# Mutating a minibinder against a MerR family transcriptional regulator

The target is a MerR family transcriptional regulator from a Chloroflexota bacterium, possibly a single domain of it.

Target sequence: MTAQRRTIGQLAAEIGLNSSALRFYETEGLLQPDDRTASGYRVYGARAEHRLRFLKRAQSLGLTLAEIKLLIESPRARRDVEASTLRGAVASKITETRASIARLRSVVRKLERLEAVLVQHAPPDCCHLGDCACWLPEPNE

Starting binder: NGGEIAATKARIDALREKINELLDEQAMVDDDEEKTAAYDRELQPYFDQYLDAVDKLKALEAAQ

The predicted pose of the binder on its target:
């Protein structure tokens, strides 16, 4: 197996990120190069690749970069403590995501009620669309 | 001077916040190739400005 020595552009292409994004991650402390060339260019190896795959996977699960940075910056500890920290972050994200689903379902219900009103009733004739809320009636308005 | 350093740090912080917001939004549509590409296009100037501001800060701190 080759311990791949890659430039930032090569790694970016392999992971599907642009090189500016990788420089951003590096500056923010989310990524470190494995080494540098004699001329000073950054070299990204297996350690950098494993970190980027962690970042990409965590983001696809809905963790924000701020949340991921907190995980990465957590003090090194026994693996069972590190696992507990991750479980806490995942549990919080589940709770947050469920709340977001509930909010979106509520919005869908409101839009369905408005659609029914618009099908069944004539539009206001006292104002133009956007001039006041009478174009967007609710049960309590 | 110290005022310019503080202003550059504030700009970096604002750019970081905007970049994080856009990256987090992009992750929520990662199954939509066209929307993902649109976020990439929106992100590019923010990445450029962020990296320029970081380089400026380094130069200012080196001159102290």
């Amino acid at each position: 197996m080759t311990a791949q020595r890659r430039t930032i552009g090569q790694l970016a292409a392999e992971i599907g990120l642009n090189s500016s994004a990788l420089r951003f991650y590096e500056t923010e402390g989310l990524l470190q190069p494995d080494d540098r060339t004699a001329s000073g260019y950054r070299v990204y190896g297996a350690r950098a690749e494993h970190r980027l795959r962690f970042l990409k996977r965590a983001q696809s699960l809905g963790l924000t970069l701020a949340e991921i940075k907190l995980l990465i910056e957590s003090p090194r500890a026994r693996r069972d403590v590190e696992a507990s920290t991750l479980r806490g972050a995942v549990a919080s994200k589940i709770t947050e995501t469920r709340a977001s689903i509930a909010r979106l379902r509520s919005v869908v219900r409101k839009l369905e009620r408005l659609e029914a009103v618009l099908v069944q009733h004539a539009p206001p004739d006292c104002c133009h669309l956007g001039d006041c809320a009478c174009w967007l009636p609710e049960p309590n308005e | 001077n110290g005022g310019e350093i503080a202003a550059t740090k504030a700009r970096i912080d604002a750019l970081r916040e905007k970049i994080n917001e856009l990256l987090d939004e992009q992750a929520m549509v990662d199954d939509d190739e066209e929307k993902t590409a649109a976020y990439d296009r929106e992100l590019q100037p923010y990445f450029d400005q962020y990296l320029d501001a970081v380089d400026k800060l380094k130069a200012l701190e080196a001159a102290q």

Every structure and binding outcome here is a prediction from modelling, not a measurement.

## Design 1: N20E

Problem: Binder Asn20, in the first helix, rests against target Leu65. How does glutamate compare?

Solution: N20E comes out ahead in the prediction and becomes the parent. Glu20 keeps Leu65 and also reaches target Phe24. The longer side chain probably covers more hydrophobic surface, outweighing the like charges now near each other: binder Glu20 with target Glu28, and binder Arg16 with target Lys69.

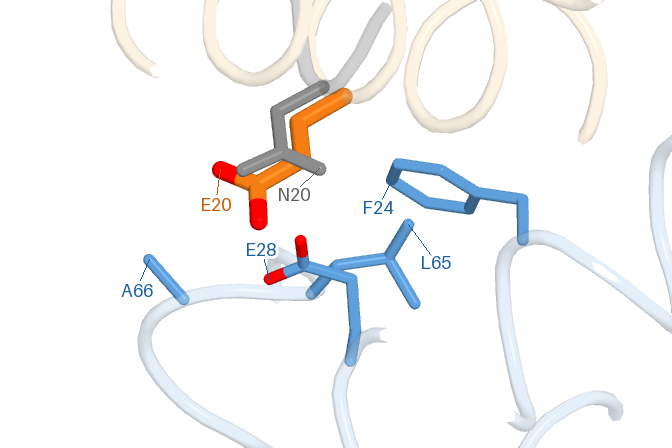
N20E beside target Phe24, Glu28, Leu65 and Ala66, with the old side chain gray, the new one orange and target residues blue. Each close-up shows one of several predicted models, with close polar atoms joined by dashes; the text counts only contacts that most of the models share.

## Design 2: R16N

Problem: Binder Arg16, in the first helix, lies against target Phe24, forms a salt bridge with Glu28 and sits near Lys69. What does asparagine do here?

Solution: The modelled interaction gets much weaker. Asn16 offers only a hydrogen bond to target Glu28, against which binder Tyr50 no longer packs. Losing arginine's charge and reach apparently costs more than any relief from repulsion by target Lys69.

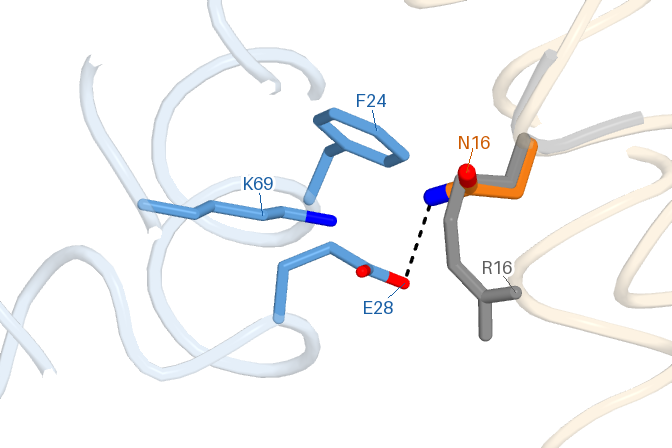
R16N with target Phe24, Glu28 and Lys69.

## Design 3: E20D

Problem: The parent's Glu20 contacts target Phe24 and Leu65. What happens with aspartate, one methylene shorter?

Solution: E20D is predicted to be strongly deleterious. Asp20 only grazes those residues, and binder Arg16 and Leu23 lose target Phe24, although binder Asp48 gains a hydrogen bond to target Ser20. Since both asparagine and aspartate trail glutamate, length seems to matter more than charge alone.

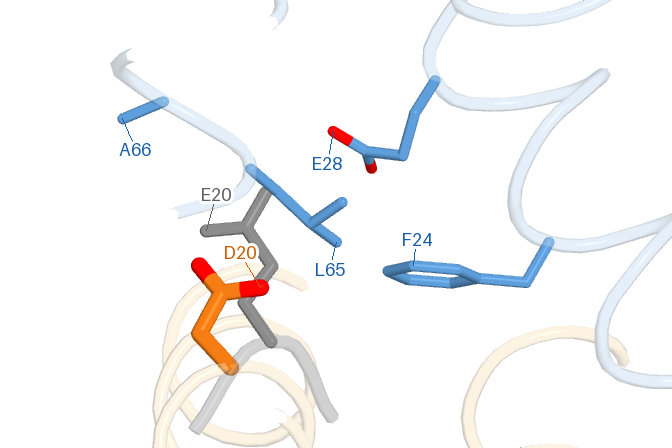
E20D with target Phe24, Glu28, Leu65 and Ala66.

## Design 4: R16H

Problem: Can histidine stand in for binder Arg16, with its Phe24 contact and Glu28 salt bridge on the target?

Solution: This design falls far behind in the prediction. His16 hardly reaches either residue, and binder Asp24 loses its hydrogen bond to target Gln59. Like asparagine, histidine is shorter than arginine and largely uncharged, which probably explains both results.

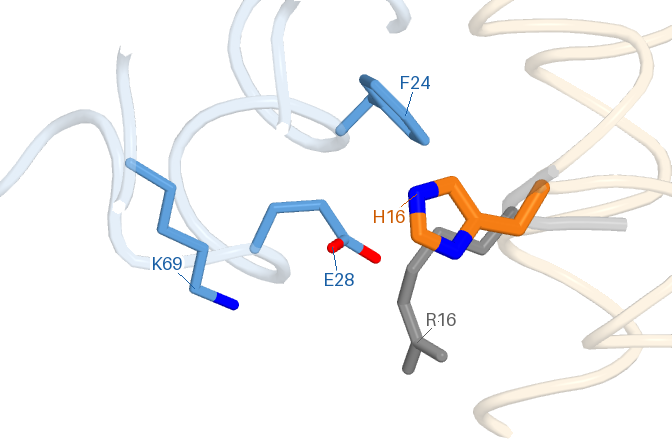
R16H with target Phe24, Glu28 and Lys69.

## Design 5: D24S

Problem: Binder Asp24, in the first helix, touches target Thr64 and hydrogen-bonds to Gln59 and the backbone of Leu65. How does serine fare?

Solution: The modelled interaction weakens. Ser24 holds no lasting contact, and binder Arg16 and Leu23 let go of target Phe24, though binder Asp48 picks up target Ser20. A short hydroxyl likely cannot span the partners that the carboxylate bridges.

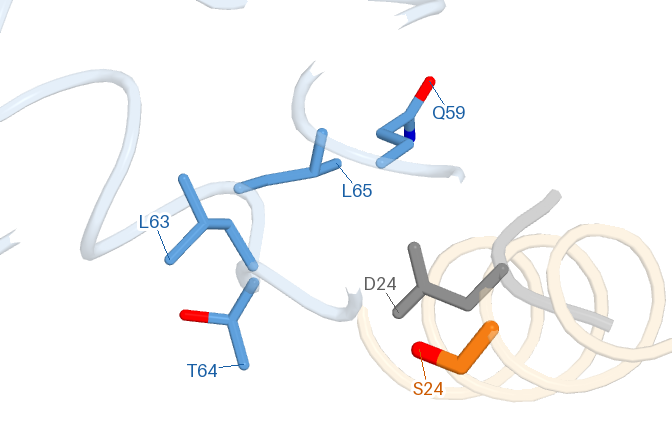
D24S with target Gln59, Leu63, Thr64 and Leu65.

## Design 6: D30L

Problem: Binder Asp30, in the loop between the helices, just brushes target Ser60. What does leucine change?

Solution: The prediction puts D30L behind the parent. Leu30 finds no stable partner, and binder Tyr50 stops packing against target Glu28. The contacts do not clearly explain the result; aspartate may suit an exposed loop better.

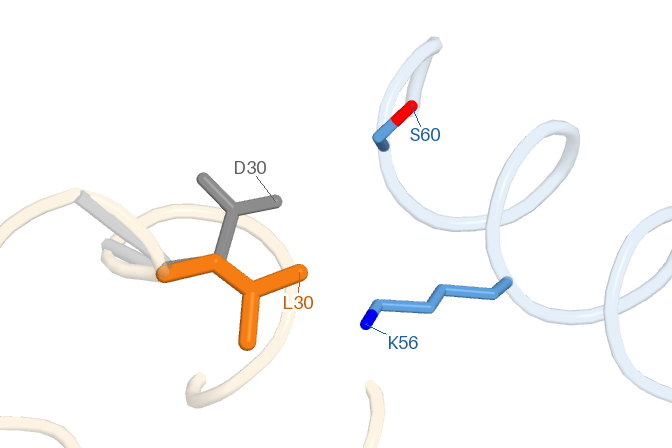
D30L with target Lys56 and Ser60.

## Design 7: F47W

Problem: Binder Phe47, in the second helix, sits against target Ser20, Ala21 and Phe24. What is the effect of tryptophan?

Solution: The modelled interaction becomes far weaker. Trp47 touches the same residues, but binder Gln44 loses its hydrogen bond to target Ser20, and binder Tyr50 its packing against target Glu28. The bulky double ring may push neighboring contacts out of place.

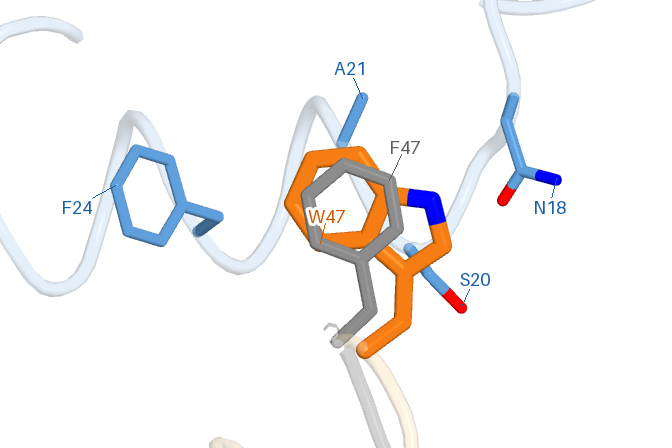
F47W with target Asn18, Ser20, Ala21 and Phe24.

## Design 8: F47I

Problem: What if branched isoleucine replaces binder Phe47 against target Ser20, Ala21 and Phe24?

Solution: F47I is predicted to be neutral and is not kept. Ile47 retains only target Ser20, so an aromatic ring seems dispensable here, and a smaller side chain easier to accommodate than a much larger one.

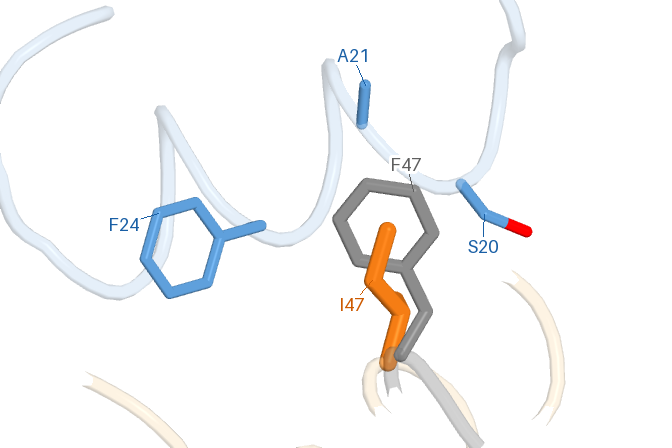
F47I with target Ser20, Ala21 and Phe24.

## Design 9: L51F

Problem: Binder Leu51, in the second helix, leans on target Arg23. How does phenylalanine compare?

Solution: The modelled interaction gets stronger, making N20E/L51F the parent. Phe51 keeps target Arg23 and adds Phe24. Its broad ring plausibly extends the hydrophobic cluster around that aromatic residue.

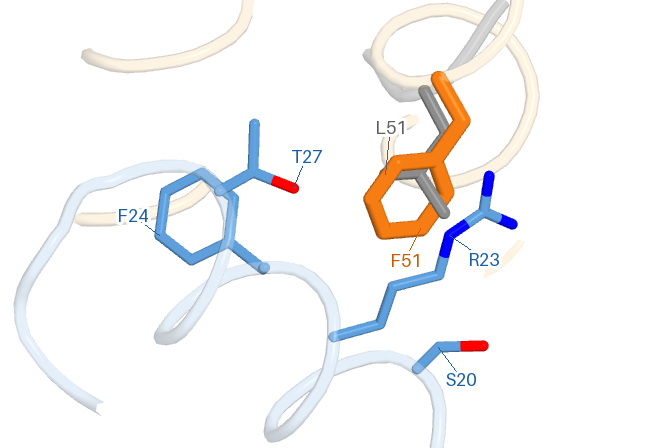
L51F with target Ser20, Arg23, Phe24 and Thr27.

## Design 10: Y50E

Problem: Binder Tyr50, in the second helix, contacts target Phe24 and Thr27 and hydrogen-bonds to Glu28. What follows from a change to glutamate?

Solution: Y50E comes out far behind in the prediction. Glu50 merely skims target Thr27, while binder Arg16, Phe51 and Val54 lose packing against target Glu28, Phe24 and Thr27, respectively. The ring probably supports this whole patch, and a carboxylate is a poor partner for acidic target Glu28.

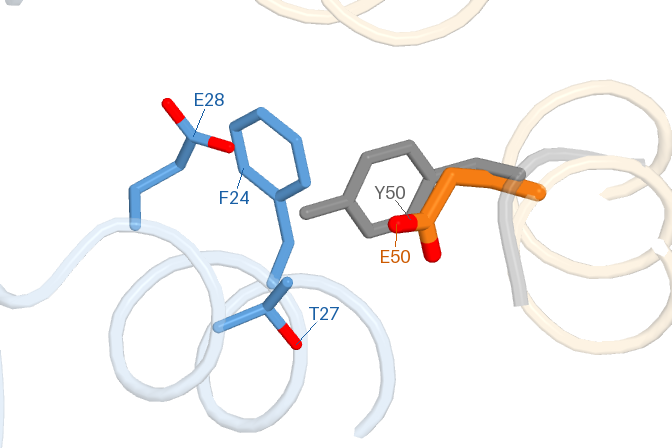
Y50E with target Phe24, Thr27 and Glu28.

## Design 11: M28R

Problem: Binder Met28, late in the first helix, touches Gly62 in a target loop. What does arginine do?

Solution: The prediction is about level, so the parent stays. Arg28 makes no persistent contact, suggesting that the touch on target Gly62 contributes little.

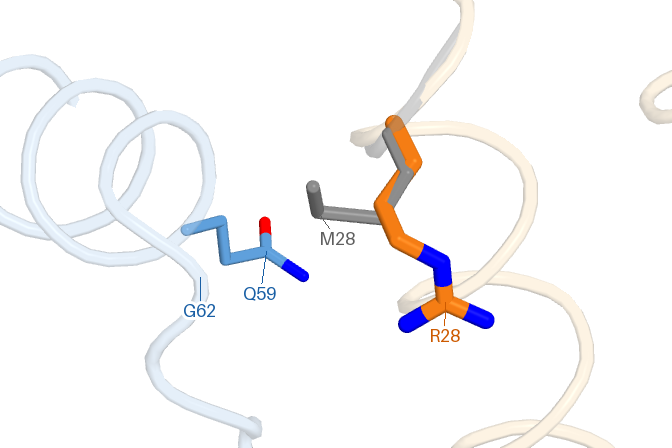
M28R with target Gln59 and Gly62.

## Design 12: F47Y

Problem: Tyrosine adds a hydroxyl to binder Phe47, which faces target Ser20, Ala21 and Phe24. Does that matter?

Solution: The modelled interaction is essentially unchanged, and Phe47 stays. Tyr47 keeps the same partners, so there appears to be room for a hydroxyl, though not for tryptophan's wider ring system.

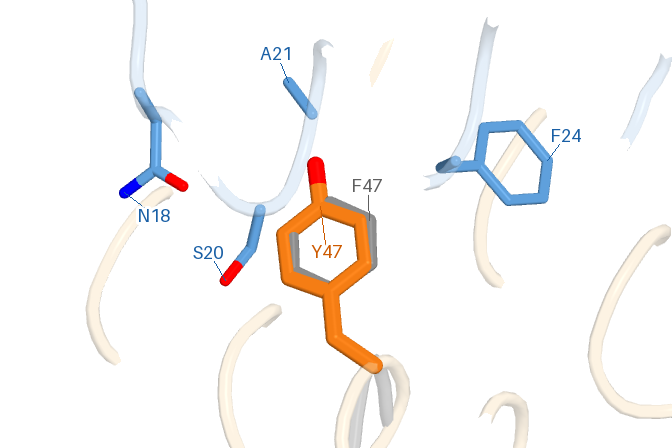
F47Y with target Asn18, Ser20, Ala21 and Phe24.

## Design 13: T36N

Problem: Binder Thr36, early in the second helix, has no regular partner on the target. How does asparagine fare?

Solution: T36N is predicted to be neutral and is left aside. Asn36 is equally unengaged, as one might expect of a polar swap outside the interface.

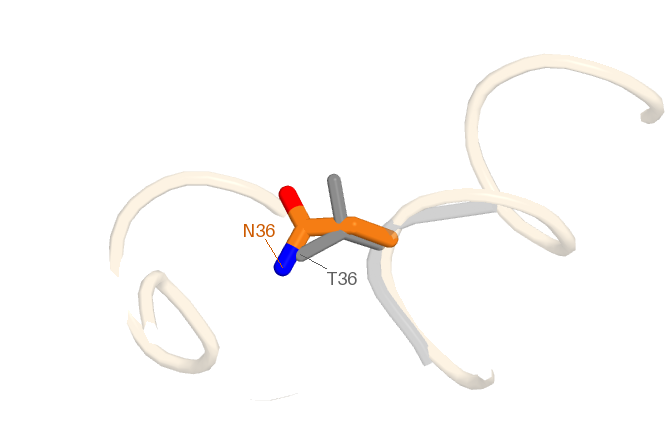
T36N, with no target residue near enough to draw.

## Design 14: A6L

Problem: Binder Ala6, early in the first helix, does not engage the target. What does the larger leucine do?

Solution: The design roughly ties with the parent in the prediction and is not adopted. Leu6 also makes no lasting contact, presumably being too distant for its extra bulk to count.

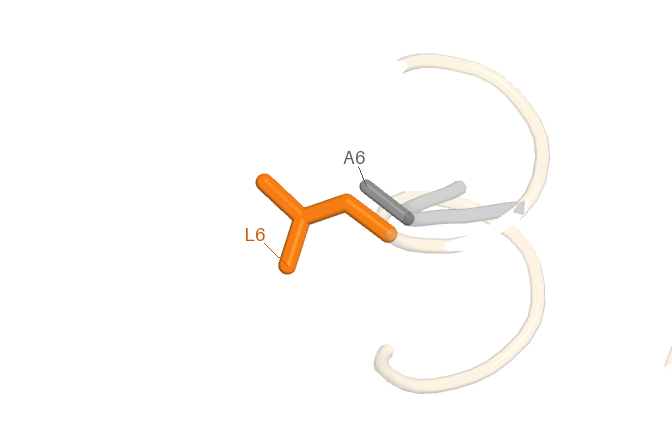
A6L, with no target residue close by.

## Design 15: D40N

Problem: Binder Asp40, in the second helix, touches and hydrogen-bonds to target Asn18. What happens when its acid becomes an amide?

Solution: The modelled interaction holds steady, and the parent is retained. Asn40 preserves both the touch and the hydrogen bond, so the charge seems unnecessary.

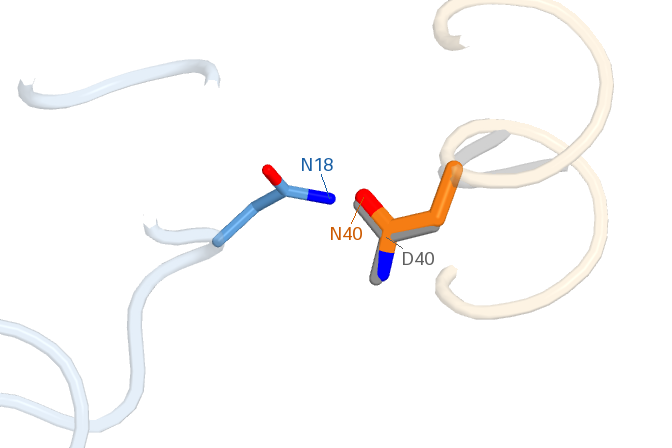
D40N with target Asn18.

## Design 16: I19M

Problem: Binder Ile19, in the first helix, rests on target Phe24. How does flexible methionine compare?

Solution: I19M is predicted to be neutral and is not carried forward. Met19 still meets target Phe24, though binder Gln44 loses its hydrogen bond to target Ser20. Either hydrophobic side chain seems adequate.

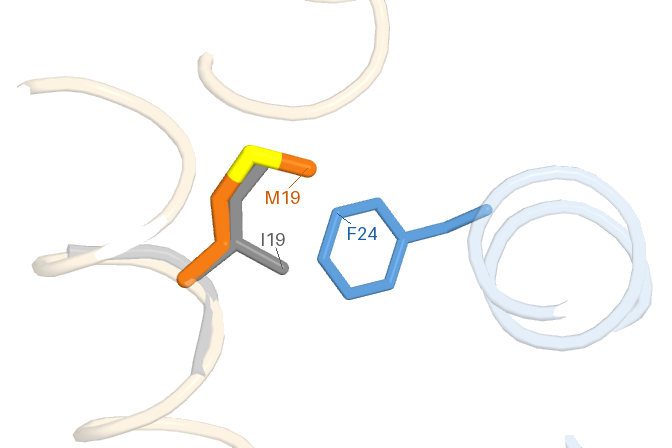
I19M with target Phe24.

## Design 17: R11K

Problem: Binder Arg11, in the first helix, makes no sustained contact with the target. What does lysine change?

Solution: The prediction scarcely moves, and the parent stands. Lys11 keeps the charge and likewise stays clear of the target, which probably accounts for the tie.

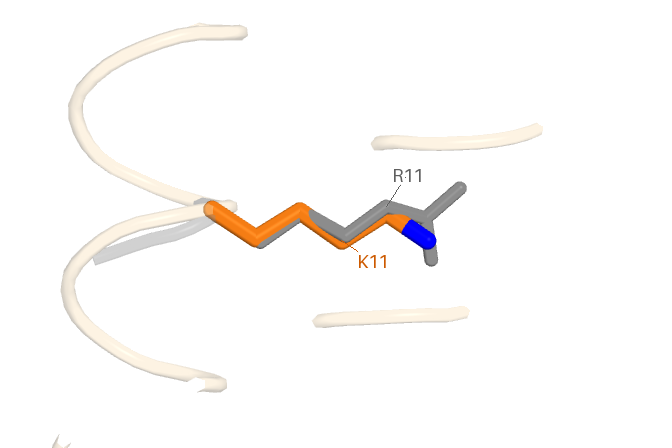
R11K, with no target residue within drawing range.

## The final design

The best design overall is N20E/L51F, which comes out far ahead of the starting binder in the prediction. Its interface is modelled with confidence and also shows a salt bridge between binder Glu20 and target Lys69.

Final binder: NGGEIAATKARIDALREKIEELLDEQAMVDDDEEKTAAYDRELQPYFDQYFDAVDKLKALEAAQ

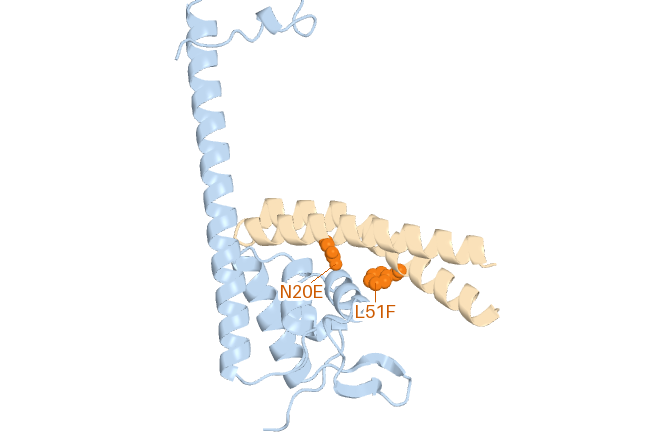
The whole final complex, with the target pale blue, the binder pale orange and the N20E/L51F side chains as orange spheres.

## What this target wants from a binder

The predictions favor surrounding target Phe24 from both binder helices. Binder Ile19, Leu23, Phe47 and Tyr50 contact it from the outset, and both beneficial mutations add to that cover: glutamate at 20, long enough to span target Phe24 and Leu65, and phenylalanine at 51, which joins target Arg23 and Phe24.

Around this center, they favor specific polar partners. Target Glu28 is best served by the long, positive binder Arg16 and the hydrogen-bonding ring of binder Tyr50. Target Gln59 and the Leu65 backbone suit binder Asp24.

Other binder positions appear more tolerant: 47 accepts phenylalanine, tyrosine or isoleucine, 19 isoleucine or methionine, and 40 aspartate or asparagine. The mutations tried at 6, 11, 28 and 36 make little predicted difference.

The predictions argue against shorter side chains at binder positions 16, 20 and 24, an acid at 50, tryptophan at 47 and leucine at loop position 30.